# Changing a minibinder against a Pseudoxanthomonas OmpA family protein

The target was an OmpA family protein from Pseudoxanthomonas.

Target sequence: MSKKIAGLFLAALCGACTVARHANAQNDAPPTISGLEMAPINFKKGEPRNPESLNSSLDGDFAVAAINRDLLIVKKYRSLRFEILGFTDTEECAPSDCQKLSASRAEAVHGWLIAHGADPSSFKRVEGLGAEMPIADNSTEEGRSVNRRVEVNQVPSRSP

Starting binder sequence: SDQWQAELLVRIVEKDLQMYVDQHKAEGGDDPTAARLISMLGDAKKAKANFDASTDPGEKEKYKKEFAKLYSGYLAAAAQ

A model of the two together, with the target as the first chain:
Amino acid sequence: MSKKIAGLFLAALCGACTVARHANAQNDAPPTISGLEMAPINFKKGEPRNPESLNSSLDGDFAVAAINRDLLIVKKYRSLRFEILGFTDTEECAPSDCQKLSASRAEAVHGWLIAHGADPSSFKRVEGLGAEMPIADNSTEEGRSVNRRVEVNQVPSRSP
Amino acid sequence: SDQWQAELLVRIVEKDLQMYVDQHKAEGGDDPTAARLISMLGDAKKAKANFDASTDPGEKEKYKKEFAKLYSGYLAAAAQ
Repeated sequence: MSKKIAGLFLAALCGACTVARHANAQNDAPPTISGLEMAPINFKKGEPRNPESLNSSLDGDFAVAAINRDLLIVKKYRSLRFEILGFTDTEECAPSDCQKLSASRAEAVHGWLIAHGADPSSFKRVEGLGAEMPIADNSTEEGRSVNRRVEVNQVPSRSP
Repeated sequence: SDQWQAELLVRIVEKDLQMYVDQHKAEGGDDPTAARLISMLGDAKKAKANFDASTDPGEKEKYKKEFAKLYSGYLAAAAQ
């Protein structure tokens, strides 16, 4: 905990957001905007079959709202760098296919963001991670629907 | 899950708006931009509350679309 993020967000040095951006040794937090959250973008089960099908592959109007909010942030804060990571649940794909499905999700979001005005240089990594790192319980459909997602995460500017 | 997504989206922009308000509070005086953004977010939150309370699928879909529209309007206003 303390060696990874908590010790390096440096809330202990002062209560101002600018302290969280202070870099100081190899465990320092990368330049980020403290408190700025990115919205996960949720996908329909088993979709997309190809990157060109983004709009029909998103899990409804709220997923559309999520990608639009992330786009606004990416465009507004041009000094920040982001990674785009795709994920699956544990049931929508055979294990040998989950990497490909999650990569297709990440590429679809990446292409959409660029097509809507995001600078390609804002993105340092576009990758599918299959069913790794679930954020909800895969044993229920409710949890699986949350895990079927793309994350657009802040990354350190010196970590290409 | 629609309900989880809407809760997240509201929380995120509430935090964005609070950061904006905190930045401009030190300048003193009225902030009509903040007042407008607070009102617009309030309208989106009403649509979300109606979505959460509805049990009829047709009504839930109506309020889901209303939320998405109002949320997009908020984002456009917040951009400049």

Every structure and binding outcome described here was computed, and none was measured.

## 1. D16T

D16T greatly reduced predicted target engagement relative to the reference, meaning the best design so far, here the starting binder. Asp16, in the binder's first helix, had formed a salt bridge with the target's Arg69. Threonine is uncharged and cannot replace that pairing, and the mutant could not be placed reliably on the target. The bridge was probably an important anchor.

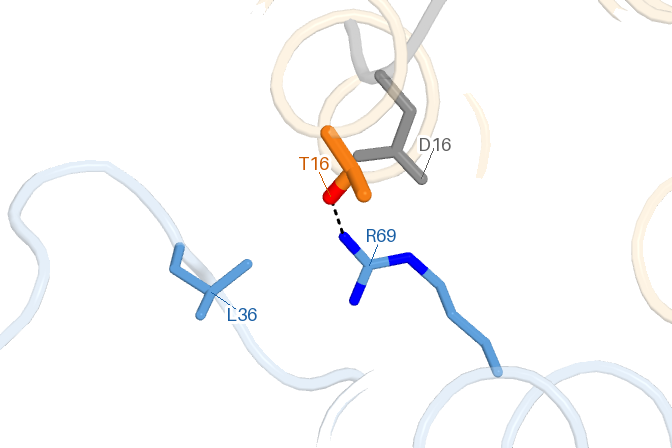
D16T beside target Leu36 and Arg69, with the old side chain gray, the new one orange and target residues blue. In every panel, a dashed line is a polar contact in that particular model; the description keeps to bonds found in a majority of the models.

## 2. M19F

The M19F mutant was predicted to engage the target far less strongly than the reference did. Further along the first helix, Met19 had only grazed the target's loop at Ile33, Ser34 and Gly35. Phenylalanine settled against Ile33, while the binder's Lys15 left target Gly35 for a salt bridge with Glu37. A rigid ring may suit this loop less well than flexible methionine, though the contacts did not explain so large a loss.

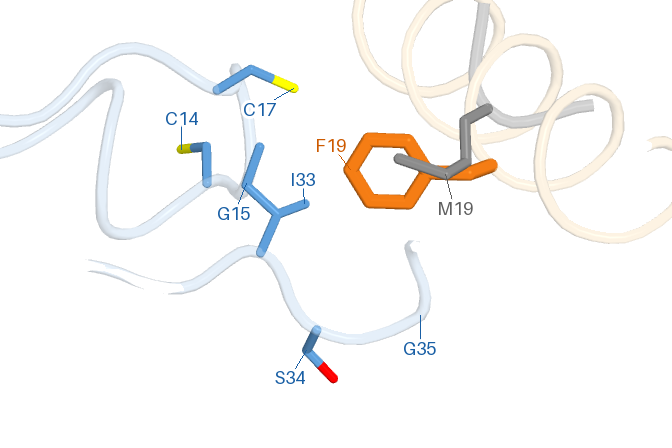
M19F with target Cys14, Gly15, Cys17, Ile33, Ser34 and Gly35.

## 3. Q5E/D16E

The binder was altered by Q5E/D16E, and its predicted grip loosened sharply. In the first helix, Gln5 had hydrogen-bonded to target Asn42 and rested against Phe62, while Asp16 had paired with target Arg69. The mutant had no dependable binding position. Glutamate at position 5 gives up the amide's hydrogen-bond donor, and at 16 it keeps the charge but lengthens the reach. Either could have been responsible.

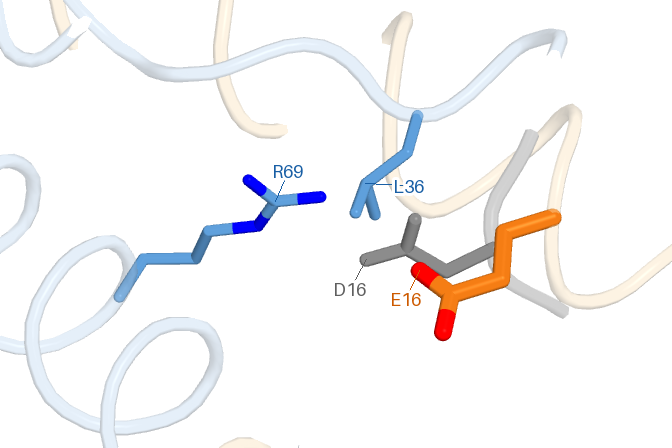
D16E near target Leu36 and Arg69, with the mutant laid onto the earlier design's pose.

## 4. Y71F

With Y71F, predicted engagement improved relative to the reference. In the binder's third helix, both the old and new rings lay against target Ala65, so the contacts did not account for the gain. Phenylalanine lacks tyrosine's hydroxyl, and plausibly suited a nonpolar surface offering that group no hydrogen bond. This mutant became the reference.

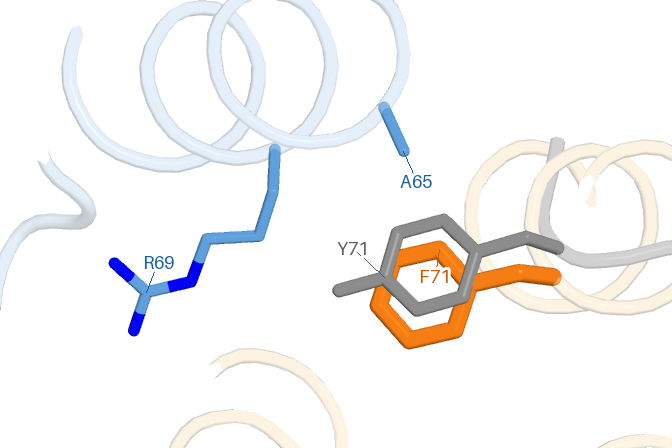
Y71F with target Ala65 and Arg69.

## 5. I12D/L75Q

The I12D/L75Q mutant was expected to bind far less strongly than the reference. Ile12, in the first helix, had nestled among target Glu37, Ala39 and Arg69. Aspartate gained a salt bridge to Arg69 and a hydrogen bond to the Ala39 backbone, but put negative charge near Glu37. In the third helix, Leu75 had covered target Asn68, Arg69 and Leu72, whereas glutamine hydrogen-bonded to the Ala65 backbone. The binder's Lys15 also left target Gly35.

New polar bonds must repay the cost of shedding water, and these apparently did not make up for the lost hydrophobic packing. The two changes' shares could not be separated.

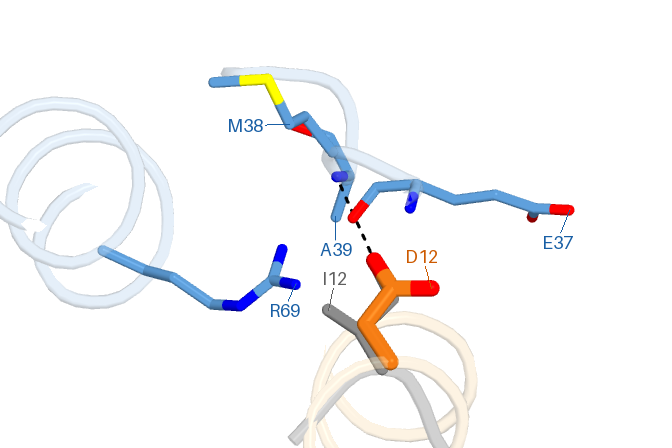
I12D with target Glu37, Met38, Ala39 and Arg69.

## 6. K48R

K48R loosened the binder's predicted grip. Neither lysine nor arginine at this second-helix position kept lasting contact with the target. Nevertheless, the binder shifted, its Leu9 leaving target Ala65 and its Lys15 leaving Gly35. The contacts did not reveal why such a conservative change moved it.

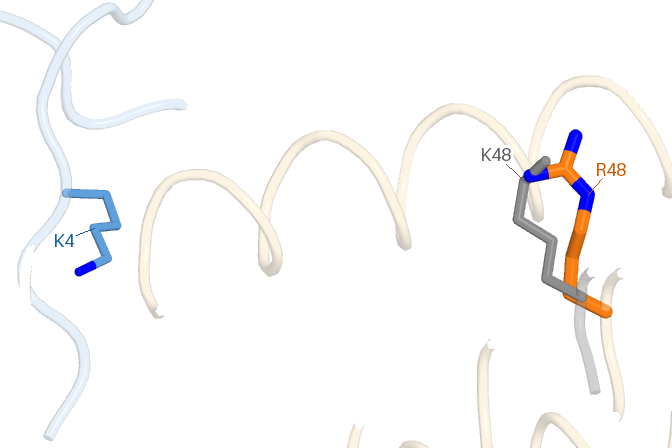
K48R with target Lys4.

## 7. V13D

For V13D, predicted engagement fell far below that of the reference. Val13, in the first helix, had only brushed target Arg69, and with aspartate no reliable complex emerged. An acid near arginine can look attractive, but aspartate favors helices poorly and is costly to bury. It may have disturbed the binder's own packing.

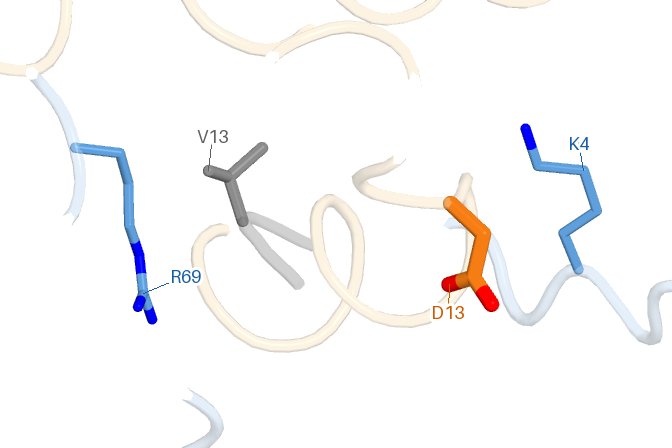
V13D with target Lys4 and Arg69, the mutant laid onto the earlier design's pose.

## 8. E14K

The E14K mutant engaged the target far less strongly than the reference in the prediction. This first-helix position made no consistent target contact before or after the charge reversal. The binder shifted, bringing its Trp4 against target Pro40 and Ile135 and its Lys15 into a salt bridge with Glu37. These gains did not explain the decline, which may have arisen from altered charge interactions within the helix.

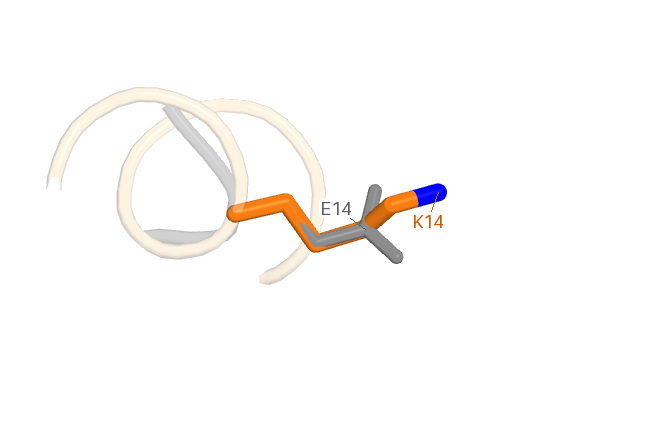
E14K, with the old binder laid onto the new pose and no target residue close enough to draw.

## 9. E14S

E14S left the binder's predicted grip about as it was, and the reference stayed. Serine, like glutamate, formed no lasting contact with the target. Since the negative charge was dispensable, the trouble with E14K more likely came from adding lysine than from removing glutamate.

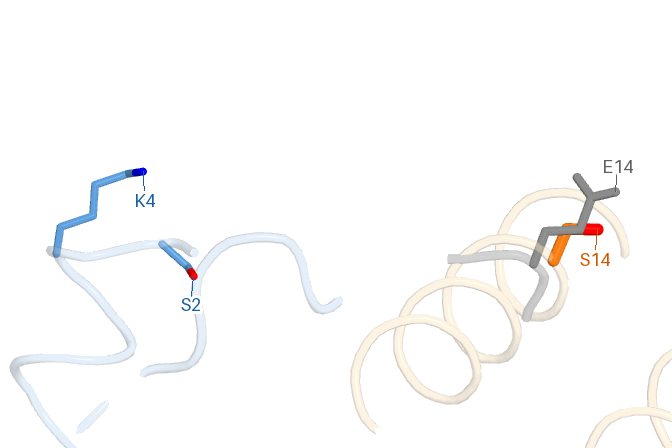
E14S with target Ser2 and Lys4.

## 10. L9F

L9F greatly reduced predicted engagement. From the first helix, Leu9 had fitted against Phe62, Ala65 and Ala66 on a target helix. Phenylalanine kept Phe62 and Ala66 but exchanged Ala65 for Ala39, and the binder moved. Its Asp2 lost target Phe62, although its Trp4 reached Pro40 and Ile135 and its Leu75 reached Ala65. The ring was probably the wrong shape for a site that leucine filled closely.

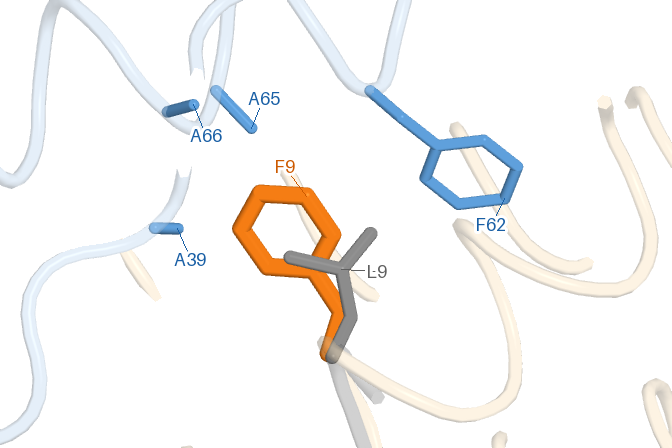
L9F with target Ala39, Phe62, Ala65 and Ala66, the old binder laid onto the new pose.

## 11. Q5M

The Q5M mutant was predicted to bind far less strongly than the reference. Methionine preserved glutamine's contact with target Phe62 but lost both the packing and the hydrogen bond with Asn42. As the binder shifted, its Leu9 left target Ala65 and its Trp4 met Ile135. Isolated here, position 5 seemed to need the amide's hydrogen bonding, which a nonpolar chain of similar length could not supply.

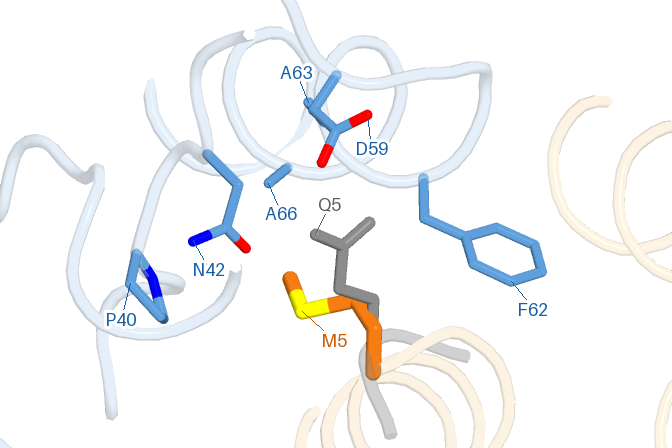
Q5M with target Pro40, Asn42, Asp59, Phe62, Ala63 and Ala66.

## 12. L8F

Altered by L8F, the binder had a looser predicted grip. Leu8, in the first helix, had leaned on target Pro40. Phenylalanine spread across Met38, Ala39 and Pro40, the binder moved, and its Lys15 paired with target Glu37. The extra bulk against this loop may have pushed the helix out of a better position.

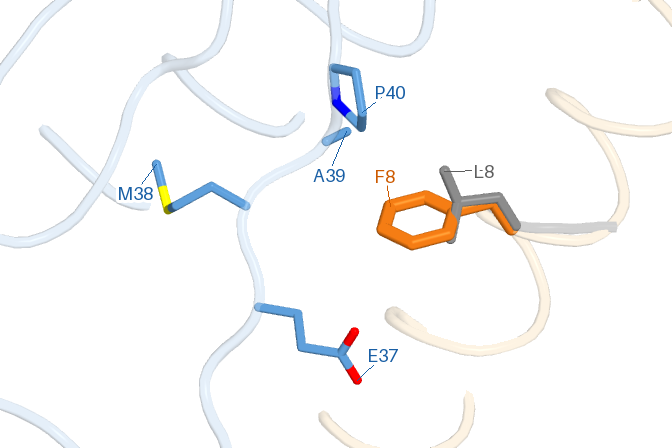
L8F with target Glu37, Met38, Ala39 and Pro40.

## 13. F67L

With F67L, predicted engagement was reduced relative to the reference. The third helix's Phe67 had met target Phe62, which the smaller leucine no longer reached. The binder shifted, its Asp2 and Ala6 losing Phe62 and its Leu9 losing Ala65. New contacts from binder Trp4, Leu8 and Lys15 to target Pro40, Phe62 and Glu37, respectively, did not compensate. The aromatic pairing probably helped seat the binder around Phe62.

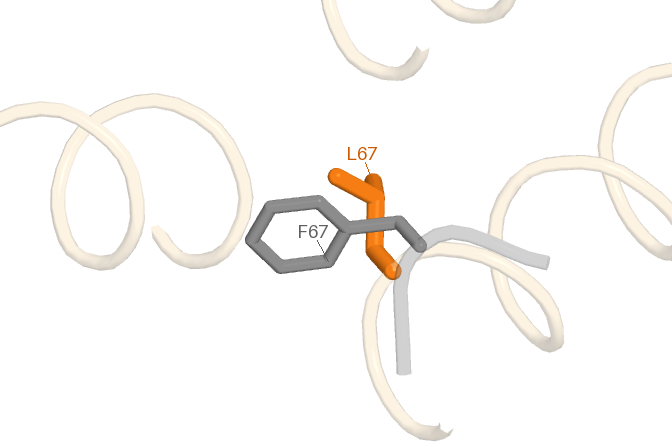
F67L, with the old binder laid onto the new pose and no target residue near enough to draw.

## 14. A68L

The A68L mutant was predicted to engage the target more strongly than the reference did. Ala68, in the third helix, had touched only target Asp61. Leucine extended to Phe62 too, plausibly filling spare room beside that ring. The binder's Met19 also gained target Leu36, and its Lys15 traded Gly35 for the Glu37 salt bridge. That bridge had appeared in poorer mutants, making the added packing the likelier explanation. The reference now carried Y71F/A68L.

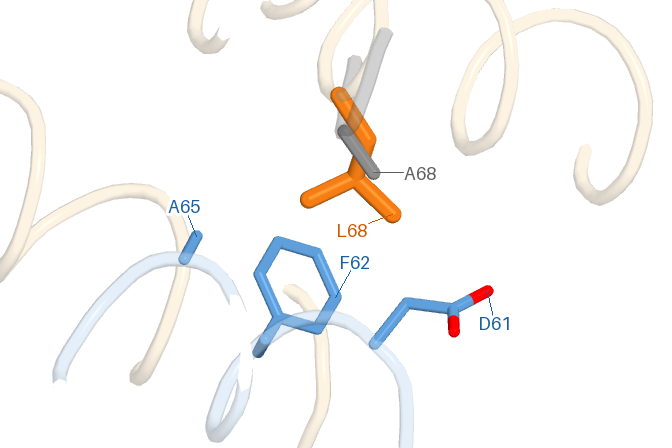
A68L with target Asp61, Phe62 and Ala65.

## 15. L8T

L8T kept the predicted grip roughly as it was, and was not adopted. The smaller threonine still touched target Pro40. The binder's Trp4 gained target Pro40 and Ile135, while its Met19 lost Leu36 and its Leu75 lost Asn68. Position 8 thus appeared to tolerate shrinking better than enlargement.

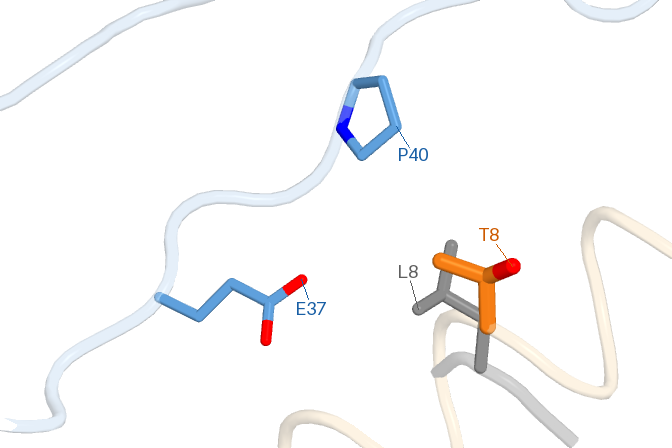
L8T with target Glu37 and Pro40.

## 16. F71R/L75I

F71R/L75I sharply reduced predicted engagement. Phe71 had lain against target Ala65, and Leu75 against Asn68, Arg69 and Leu72, but the mutant found no trustworthy placement. The new arginine would bring positive charge to a nonpolar contact near target Arg69, while isoleucine branches closer to the backbone than leucine and fits differently. Neither change was tested alone.

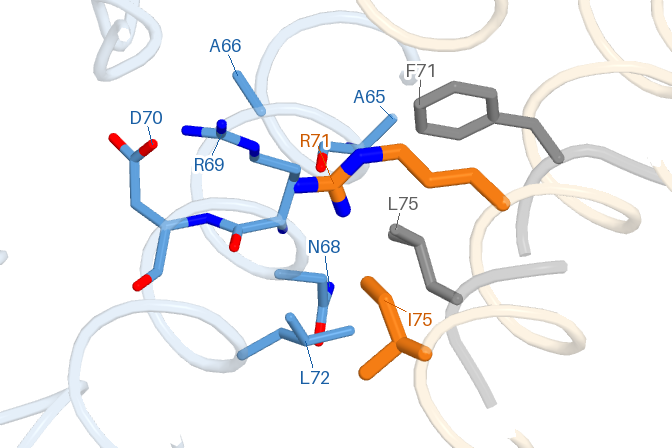
F71R/L75I with target Ala65, Ala66, Asn68, Arg69, Asp70 and Leu72, the mutant laid onto the earlier design's pose.

## 17. L9I

The L9I mutant was expected to bind less strongly than the reference. Leu9 had contacted target Phe62 and Ala66, whereas isoleucine met Ala66 and Arg69. The binder's Lys15 exchanged its Glu37 bridge for packing and a backbone hydrogen bond at target Gly35. Binder Met19 lost target Leu36, and binder Glu61 approached the like-charged target Asp61. Together with L9F, this suggested that leucine's particular shape mattered here, beyond its hydrophobicity.

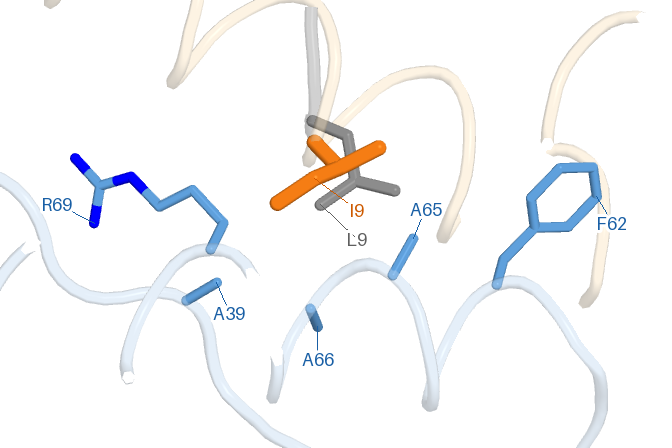
L9I with target Ala39, Phe62, Ala65, Ala66 and Arg69.

## 18. L8T/V13L

The binder was altered by L8T/V13L, and its predicted grip tightened. Thr8 retained target Pro40, while Leu13 lacked even valine's slight contact with Arg69. The binder's Trp4 gained target Pro40 and Ile135, its Phe71 gained Arg69, and its Leu75 lost Asn68. Because L8T alone had made little difference, the gain pointed to V13L, by itself or in combination. Leucine favors helices more than valine does and may have steadied the binder. Both changes were kept.

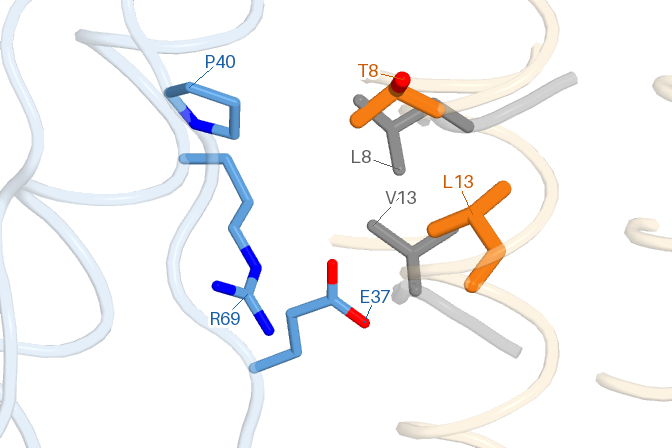
L8T/V13L with target Glu37, Pro40 and Arg69.

## The final design and the target's preferences

The best design carried L8T/V13L/A68L/Y71F. It had a confidently modelled interface and was predicted to bind far better than the starting binder.

Final binder sequence: SDQWQAETLVRILEKDLQMYVDQHKAEGGDDPTAARLISMLGDAKKAKANFDASTDPGEKEKYKKEFLKLFSGYLAAAAQ

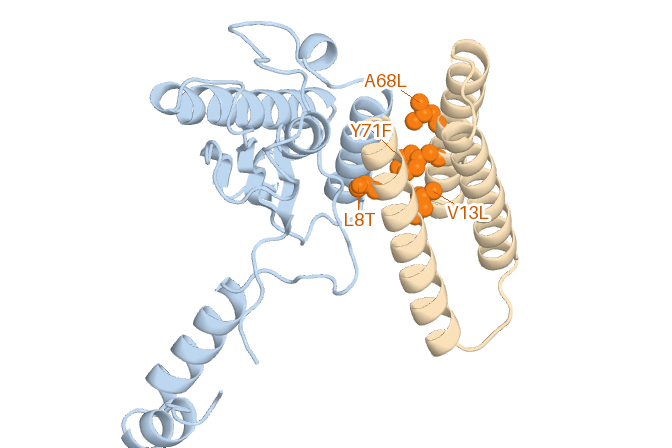
The final complex, with the target pale blue, the binder pale orange and side chains differing from the start as orange spheres.

The predictions favored closely fitted hydrophobic side chains from the binder's first and third helices around target Phe62, Ala65 and Ala66: leucine at 9 and 68, and phenylalanine at 67 and 71. Binder Ile12 and Leu75 added nonpolar packing by target Arg69, though their importance rested on double mutants.

Among polar contacts, the predictions favored binder Gln5 beside target Asn42 and binder Asp16 paired with Arg69. In the final model, Gln5 hydrogen-bonded to the target backbone at Asp59 and Ala63, and binder Arg11 and Lys15 paired with target Glu37. Binder Trp4 and a modestly sized residue at 8 covered target Pro40, with leucine at 13 apparently helping indirectly.

The predictions disfavored phenylalanine at binder positions 8, 9 and 19, isoleucine at 9, leucine at 67, and replacing Gln5 or Asp16. Aspartate at 13, lysine at 14 and arginine at 48 were also best avoided, although those positions had little or no direct contact with the target.